# Editing a minibinder against exodeoxyribonuclease VII

The target is the large subunit of exodeoxyribonuclease VII from Pseudomonadaceae, possibly a single domain of it.

Target sequence: MNAPDTVEQHLTLSAYLTQIQKAVRAAVPDSSLVVAELSDFKRRPNGHCYMDILESRDGAEVAKARCTMFANVAGKVLGEWQQTTGGLPQAGMNVLLKVRADFSPQFGFSLMVTGIDPSYTLGDMQAKVQKIISSLKERQWFDLQRGLPSPGGVLARCGSGSARGRWAGRFSA

Starting binder: QSFSKSSKGRLFRLMFKLFKLAKKLQKRRRRGSRAGDEALFRRLEAALAALYRALRRAADDDDDFFRRR

A model of the two together, with the target as the first chain:
């Protein structure tokens, strides 16, 4: 029996990378929602934005990616972001991104960003700040109890009507 | 509208400052360090007080706006 060695055919680099590009396009949806920590954000004069994102677990980095947000979408996305946050995305924020995976034989792998949800980031930060407040209250931090309004408000004036609704009926003098 | 955006932006920045301070405290606790814990708690206290003042100001602005209407 002839068992000639199977000659492994070679590919050009571009042909090989094009095969990979096609596999990525076939396997990933046109968009996905991804949560990650923002580790860098850059806005270029041409309007394009570049981001680095990561995920850590138990103090160790388990994933990272490079992202691009092209100028044609950046104005709307960042405008909506600024309405909620008063600024630009910053390193250290946890973000919810709308992305599409992109692989190019010339430029490699990146995620194309088409959206950033400021409501996710605000909710994440509110939850974490609330945990801080609770922890500090358990340690009986003395000055914050004296100078700050309590729930319900000290000078709250119940509505002037007699058939008051929500909370006003519970604070009759 | 822009009035509401200004208040949101200030509150967001104060929350982000508190969040960063909390991460610093958590990192120190993981390393077992006690150096600078009192200074860090003072910074947390100051930032939390600023947040409460901003929240109170936003509530007073809403109340004042409502009375004028």
């Amino acid at each position: 029996m002839n068992a000639p060695d199977t000659v492994e055919q070679h590919l050009t680099l571009s042909a090989y990378l094009t095969q990979i590009q096609k596999a990525v396009r076939a396997a990933v949806p046109d968009s996905s929602l991804v949560v990650a920590e923002l580790s860098d954000f850059k806005r270029r004069p041409n309007g394009h934005c570049y981001m680095d994102i990561l995920e850590s677990r138990d103090g160790a980095e388990v994933a990272k990616a490079r992202c691009t947000m092209f100028a044609n979408v950046a104005g709307k996305v960042l405008g909506e972001w600024q309405q909620t946050t008063g600024g630009l995305p910053q390193a250290g924020m946890n973000v919810l991104l709308k992305v599409r995976a992109d692989f190019s034989p010339q430029f490699g792998f990146s995620l194309m960003v088409t959206g950033i949800d400021p409501s996710y980031t605000l909710g994440d930060m509110q939850a974490k700040v609330q945990k801080i407040i609770s922890s500090l209250k358990e340690r009986q931090w003395f000055d914050l109890q004296r100078g700050l309004p309590s729930p319900g408000g000290v000078l709250a004036r119940c509505g002037s009507g007699s058939a008051r609704g929500r909370w006003a009926g519970r604070f009759s003098a | 509208q822009s009035f509401s955006k200004s208040s949101k932006g200030r509150l967001f920045r104060l929350m982000f400052k508190l969040f960063k301070l909390a991460k610093k405290l958590q990192k120190r606790r993981r390393r077992g360090s006690r150096a600078g814990d009192e200074a860090l708690f003072r910074r947390l206290e100051a930032a939390l007080a600023a947040l409460y003042r901003a929240l109170r100001r936003a509530a007073d602005d809403d109340d004042d706006f409502f009375r004028r209407r």

All structures and binding outcomes here are computed predictions, and none is measured by experiment.

## The nonpolar faces of the binder's helices

Trial 1 makes p.Lys5Glu, p.Phe16Ile, p.Leu18Thr and p.Leu48Ile in the starting binder. There is reason to expect that these edits make binding much weaker. Beforehand, the binder's Phe16 lies against target Gln90, Met93 and Met125, its Leu18 against Val129 and its Leu48 against Ile133, while Lys5 has no lasting partner. The variant has no reliable placement. Its β-branched side chains may suit the helices poorly, but no single edit can be blamed.

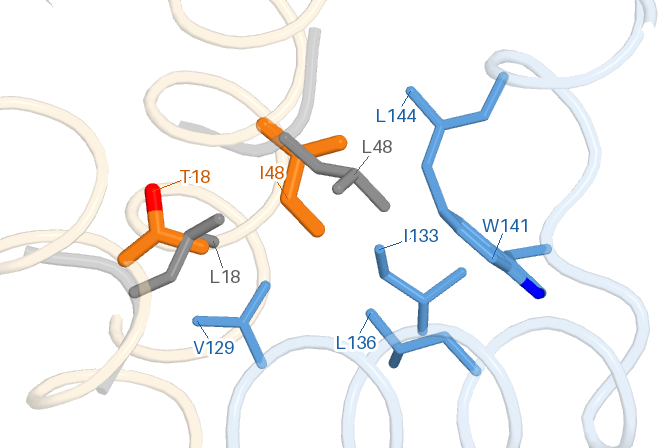
Edits p.Leu48Ile and p.Leu18Thr, overlaid on the earlier pose near target Val129 and Ile133, with old side chains gray, new ones orange and target residues blue. Here and below, any dashes link polar atoms that lie close in one sampled model; the text follows the consensus of the predictions, so the two can differ.

Trial 2 pairs p.Phe12Asn with p.Phe41Met. The predicted binding verdict is much worsened. The binder's Phe12 originally nestles among target Thr85, Met93, Thr121, Leu122 and Met125, and its Phe41 covers Leu136. The variant finds no convincing position. Small, polar asparagine is plausibly a poor filler for this largely nonpolar patch, though the other edit may contribute.

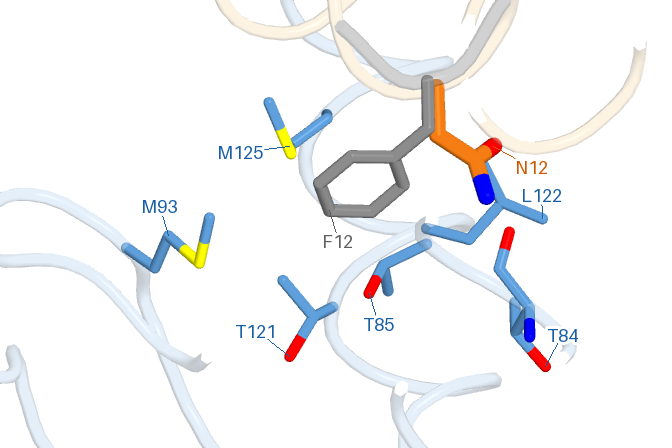
Edit p.Phe12Asn, overlaid on the earlier pose beside target Thr85, Met93, Leu122 and Met125.

Trial 3 combines p.Lys5Gln, p.Leu18Trp, p.Ala22Ile and p.Ala49Tyr. Introduced into the binder, they give a predicted affinity that is severely compromised. Binder positions 5 and 49 start without stable contacts, whereas Leu18 and Ala22 rest on target Val129 and Ile132. Larger side chains there may crowd the target helix, but with no trustworthy pose this remains a guess.

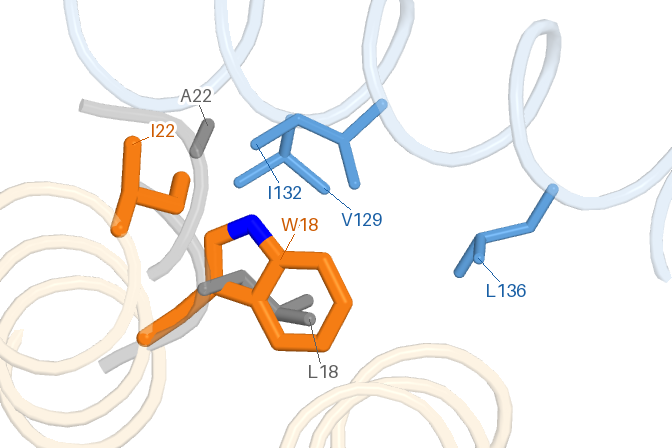
Edits p.Leu18Trp and p.Ala22Ile, with target Val129, Ile132 and Leu136.

## The target's Gln82 to Gly86 stretch

Trial 4 makes p.Gly9His. It would seem that this edit leaves predicted affinity higher. The binder's Gly9 only grazes target Thr84, Thr85 and Gly86. Histidine hydrogen-bonds to the backbone of target Gln82 and Gln83 and leans on Thr85 and Gly86. As the pose shifts, binder Leu48 gains target Leu148 and binder Phe12 loses target Thr121. Backbone carbonyls at the end of a helix often lack partners, which may explain why a hydrogen-bond donor suits this spot. The variant becomes the best design so far.

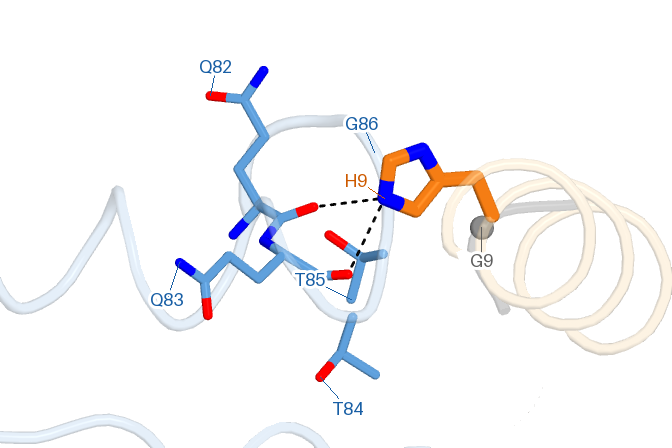
Edit p.Gly9His beside target Gln82 to Gly86, with the old binder overlaid on the new pose.

Trial 5 applies p.His9Ser and p.Ala22Tyr. Predicted binding of the target deteriorates sharply, and the variant cannot be placed with confidence. Serine may be too short to replace binder His9 at the backbone of target Gln82 and Gln83. Tyrosine may equally be too bulky where binder Ala22 meets target Ile132.

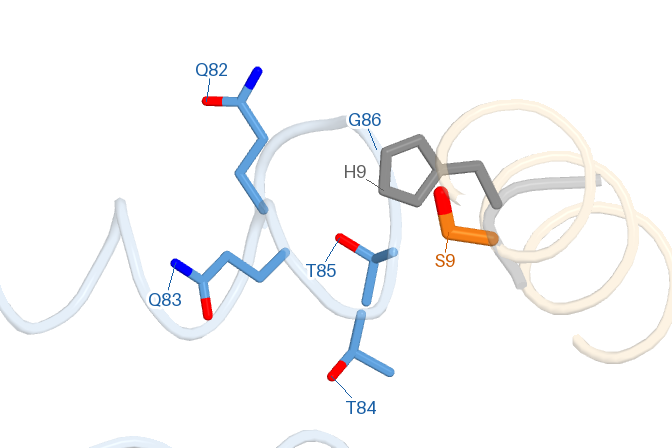
Edit p.His9Ser, overlaid on the earlier pose next to target Gln82 to Gly86.

## Along the binder's first helix

Trial 6 makes p.Leu18Arg. There is reason to expect that it makes binding much weaker than in the best design so far. The binder's Leu18 sits against target Val129, which arginine merely brushes. The pose moves, with binder Arg29 and Phe41 losing target Trp141, and binder Leu48 losing target Leu148. This lone edit suggests that leucine's nonpolar fit helps seat both helices.

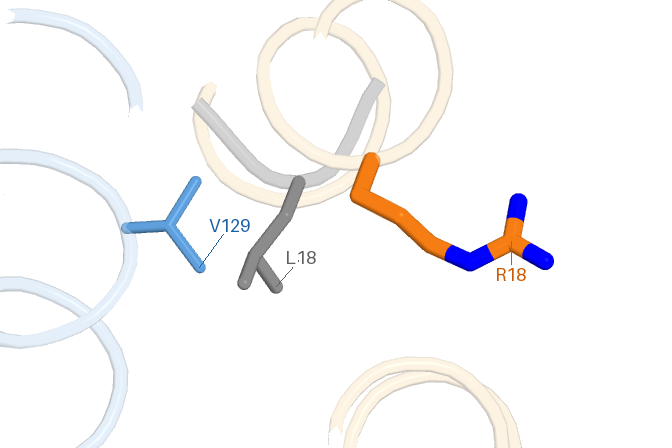
Edit p.Leu18Arg, with target Val129.

Trial 7 makes p.Leu11Gly. The computed binding verdict is worsened. Neither side chain at binder position 11 holds a lasting contact with the target, so the contacts do not explain the result. The pose does shift, perhaps because glycine loosens the first helix.

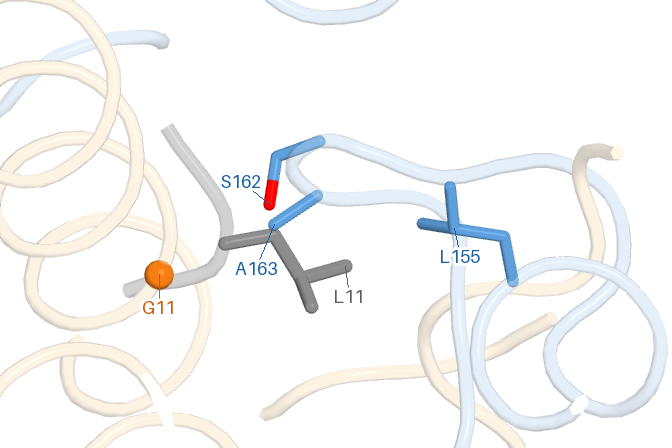
Edit p.Leu11Gly, with target Leu155, Ser162 and Ala163.

Trial 8 pairs p.Lys8Met with p.Ala22Glu. Together they give a predicted affinity that is heavily compromised. The binder's Lys8 skims target Gln83 and Thr84, whereas methionine lies against Cys158. Glutamate keeps alanine's contact with target Ile132 but puts a charge beside a nonpolar residue, a possible cost. In the altered pose, binder Met15 trades target Leu122 for Val129, and binder Phe19 loses target Met125 and Val129.

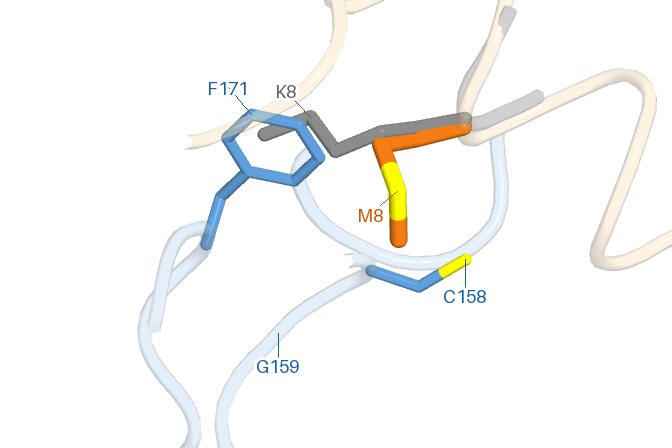
Edit p.Lys8Met near target Cys158, Gly159 and Phe171, with the old binder overlaid on the new pose.

## Around the target's Met125

Trial 9 makes p.Phe19Ile and p.Tyr52Arg. It would seem that these edits leave modelled affinity higher. Isoleucine at binder position 19 meets the same target residues as phenylalanine: Met125, Lys128 and Val129. Binder Arg52 lightly touches target Ile133, where tyrosine has no regular partner. The binder resettles, its Phe12, Met15 and Phe16 gaining target Thr121, Val129 and Gly92 respectively, while its Met15, Gln26 and Arg29 lose target Leu122, Ile132 and Trp141. The smaller isoleucine may let the helix sit better, though neither edit is isolated. Both carry forward in the best design so far.

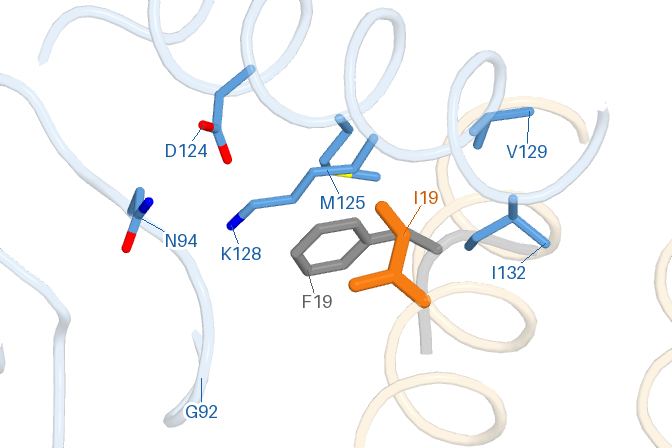
Edit p.Phe19Ile, with target Met125, Lys128, Val129 and their neighbours.

Trial 10 combines p.Phe12Met, p.Phe16Leu, p.Phe41Tyr and p.Ala59Glu. Predicted binding of the target improves. Binder Met12 keeps target Thr85 and Met125, gives up Met93 and Thr121, and reaches Trp167. Binder Leu16 retains target Gln90, Gly92 and Met93 and adds Met125. Binder Tyr41 lies on target Leu136 and Arg139 as phenylalanine does, and binder Glu59 brushes target Ser162 and Arg164, where alanine has no firm contact.

The pose shifts too. Binder Lys5 now meets target Gln82 and Gly86, and binder Lys8 hydrogen-bonds to the backbone of target Gln83, while binder His9 loses its bonds to target Gln82 and Gln83 and its packing against Thr85. Flexible nonpolar side chains may fit around target Met125 better than rings, but the credit belongs to the set, which carries forward whole.

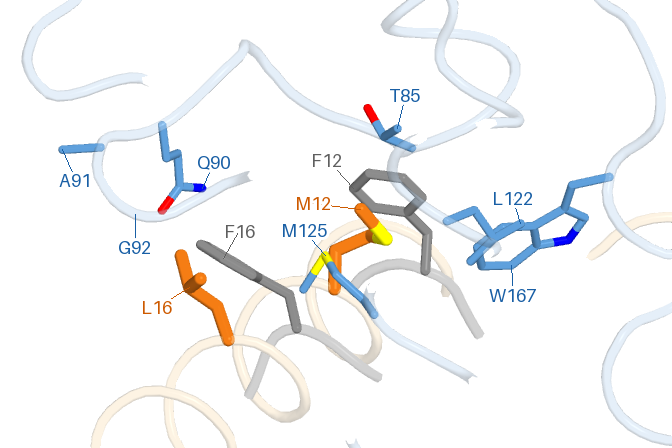
Edits p.Phe12Met and p.Phe16Leu, with target Thr85, Gln90, Gly92, Met125 and Trp167.

Trial 11 makes p.Met12Asn, p.Met15Ile, p.Lys23Met and p.Arg52Met. There is reason to expect that they make binding far weaker, and no dependable pose emerges. In the best design so far, binder Met12 and Met15 share target Met125, binder Lys23 forms a salt bridge with target Glu37, and binder Arg52 grazes target Leu155. Methionine cannot make that bridge, and asparagine again puts a polar group on a nonpolar patch. Either could matter.

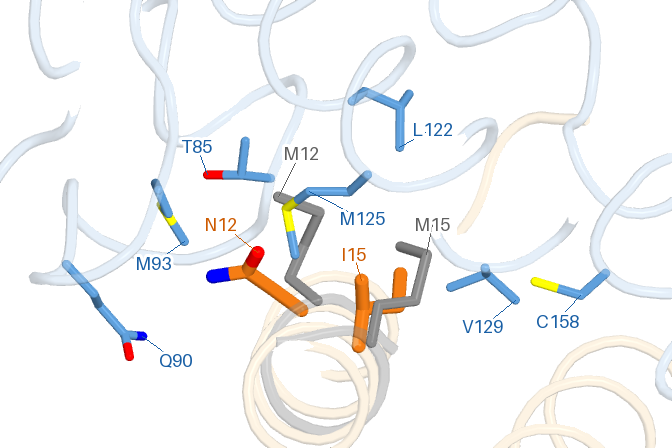
Edits p.Met15Ile and p.Met12Asn, overlaid on the earlier pose near target Thr85, Met125 and Val129.

## The rim near the target's Arg164

Trial 12 makes p.Glu59Asp. The predicted binding verdict is steady. Where the binder's glutamate only skims target Ser162 and Arg164, aspartate lies against Ser162, hydrogen-bonds to it and forms a salt bridge with Arg164. Such polar contacts may gain little over contact with water. Glu59 stays in the binder.

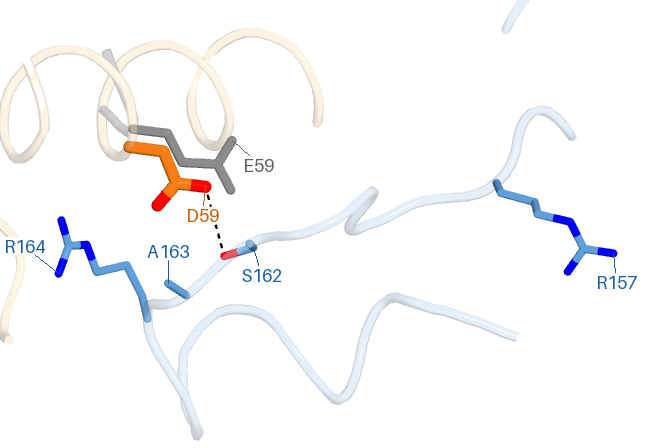
Edit p.Glu59Asp, with target Ser162 and Arg164.

Trial 13 makes p.Gln1Asn. Introduced into the binder, it gives a predicted affinity that is conserved. A glancing contact with target Arg164 becomes one with Arg166, suggesting that the binder's tip contributes little. The edit is not kept.

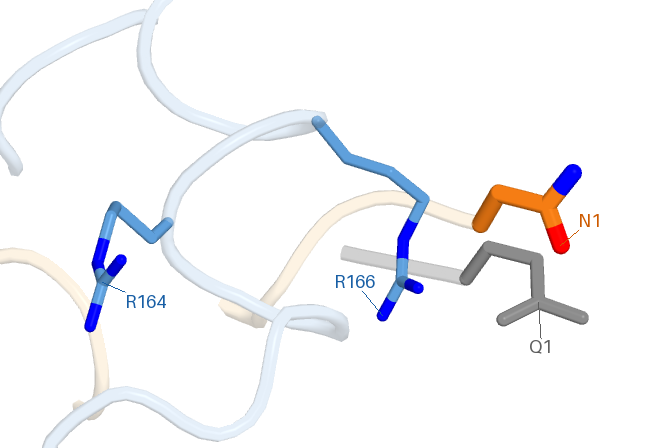
Edit p.Gln1Asn, with target Arg164 and Arg166.

Trial 14 pairs p.Phe3Trp with p.Lys5Pro. It would seem that they leave computed affinity about where it was. Tryptophan loses binder Phe3's faint contact with target Trp167. Proline only brushes target Gly86, whereas binder Lys5 rests on both Gln82 and Gly86. These contacts appear dispensable, and proline is often tolerated at the start of a helix. Neither edit carries forward.

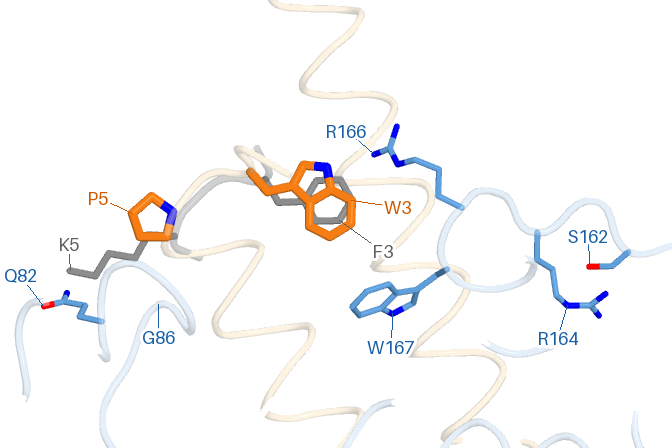
Edits p.Phe3Trp and p.Lys5Pro, with target Gln82, Gly86 and Trp167.

## The first helix from target Gln83 to Ile132

Trial 15 combines p.Lys8Asp, p.His9Ser, p.Met15Leu and p.Leu18Ile. Predicted binding of the target deteriorates greatly. Binder Asp8 just grazes target Thr84, without lysine's backbone bond to Gln83 or its contact with Thr85. Binder Ser9 bonds to the backbone of target Gly86, replacing histidine's packing there and its backbone-to-backbone bond with Thr85. Binder Leu15 keeps target Met125 and Val129 and adds Gln126, and binder Ile18 keeps target Val129 and Ile132. In the shifted pose, binder Lys5 loses target Gln82 and Gly86, and binder Lys20 loses its bond to the backbone of target Ala91. With the nonpolar contacts preserved, the polar losses are a plausible but unproven cause.

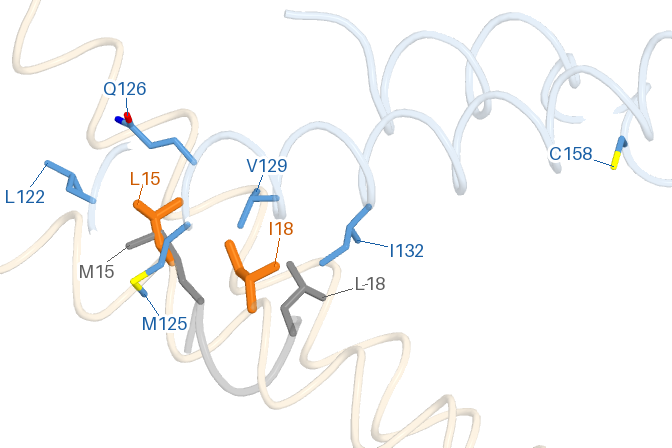
Edits p.Met15Leu and p.Leu18Ile, with target Met125, Gln126, Val129 and Ile132.

## What this target wants from a binder

The best design overall comes from trial 10 and is predicted to bind far better than the start. It carries p.Gly9His, p.Phe12Met, p.Phe16Leu, p.Phe19Ile, p.Phe41Tyr, p.Tyr52Arg and p.Ala59Glu.

Final binder: QSFSKSSKHRLMRLMLKLIKLAKKLQKRRRRGSRAGDEALYRRLEAALAALRRALRRAEDDDDDFFRRR

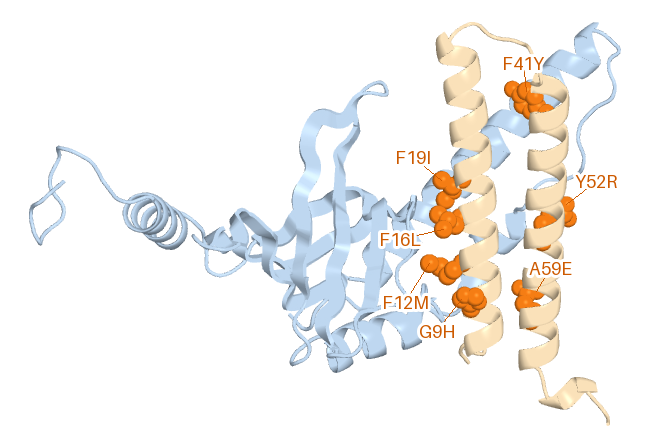
The final complex, with the target pale blue, the binder pale orange and side chains that differ from the start as orange spheres.

The predictions favor a nonpolar face on the first helix, with binder Met12, Met15, Leu16 and Ile19 gathered around target Met125, and binder Leu18 and a small Ala22 along target Val129 and Ile132. On the second helix, binder Tyr41, Leu44 and Leu48 cover target Ile132, Ile133 and Leu136.

Around this core they favor polar side chains: binder Lys8 and His9 at the target's Gln83 to Gly86 stretch, binder Lys20 at the backbone of target Ala91, and binder Lys23 opposite target Glu37. Binder positions 1, 3, 5 and 59 tolerate some change, without predicted gain.

The predictions argue most directly against arginine at binder position 18 and glycine at 11. They also disfavor asparagine at 12, serine at 9, larger residues at 22 and the other replacements tried for Leu18, although each of these appears only alongside other edits.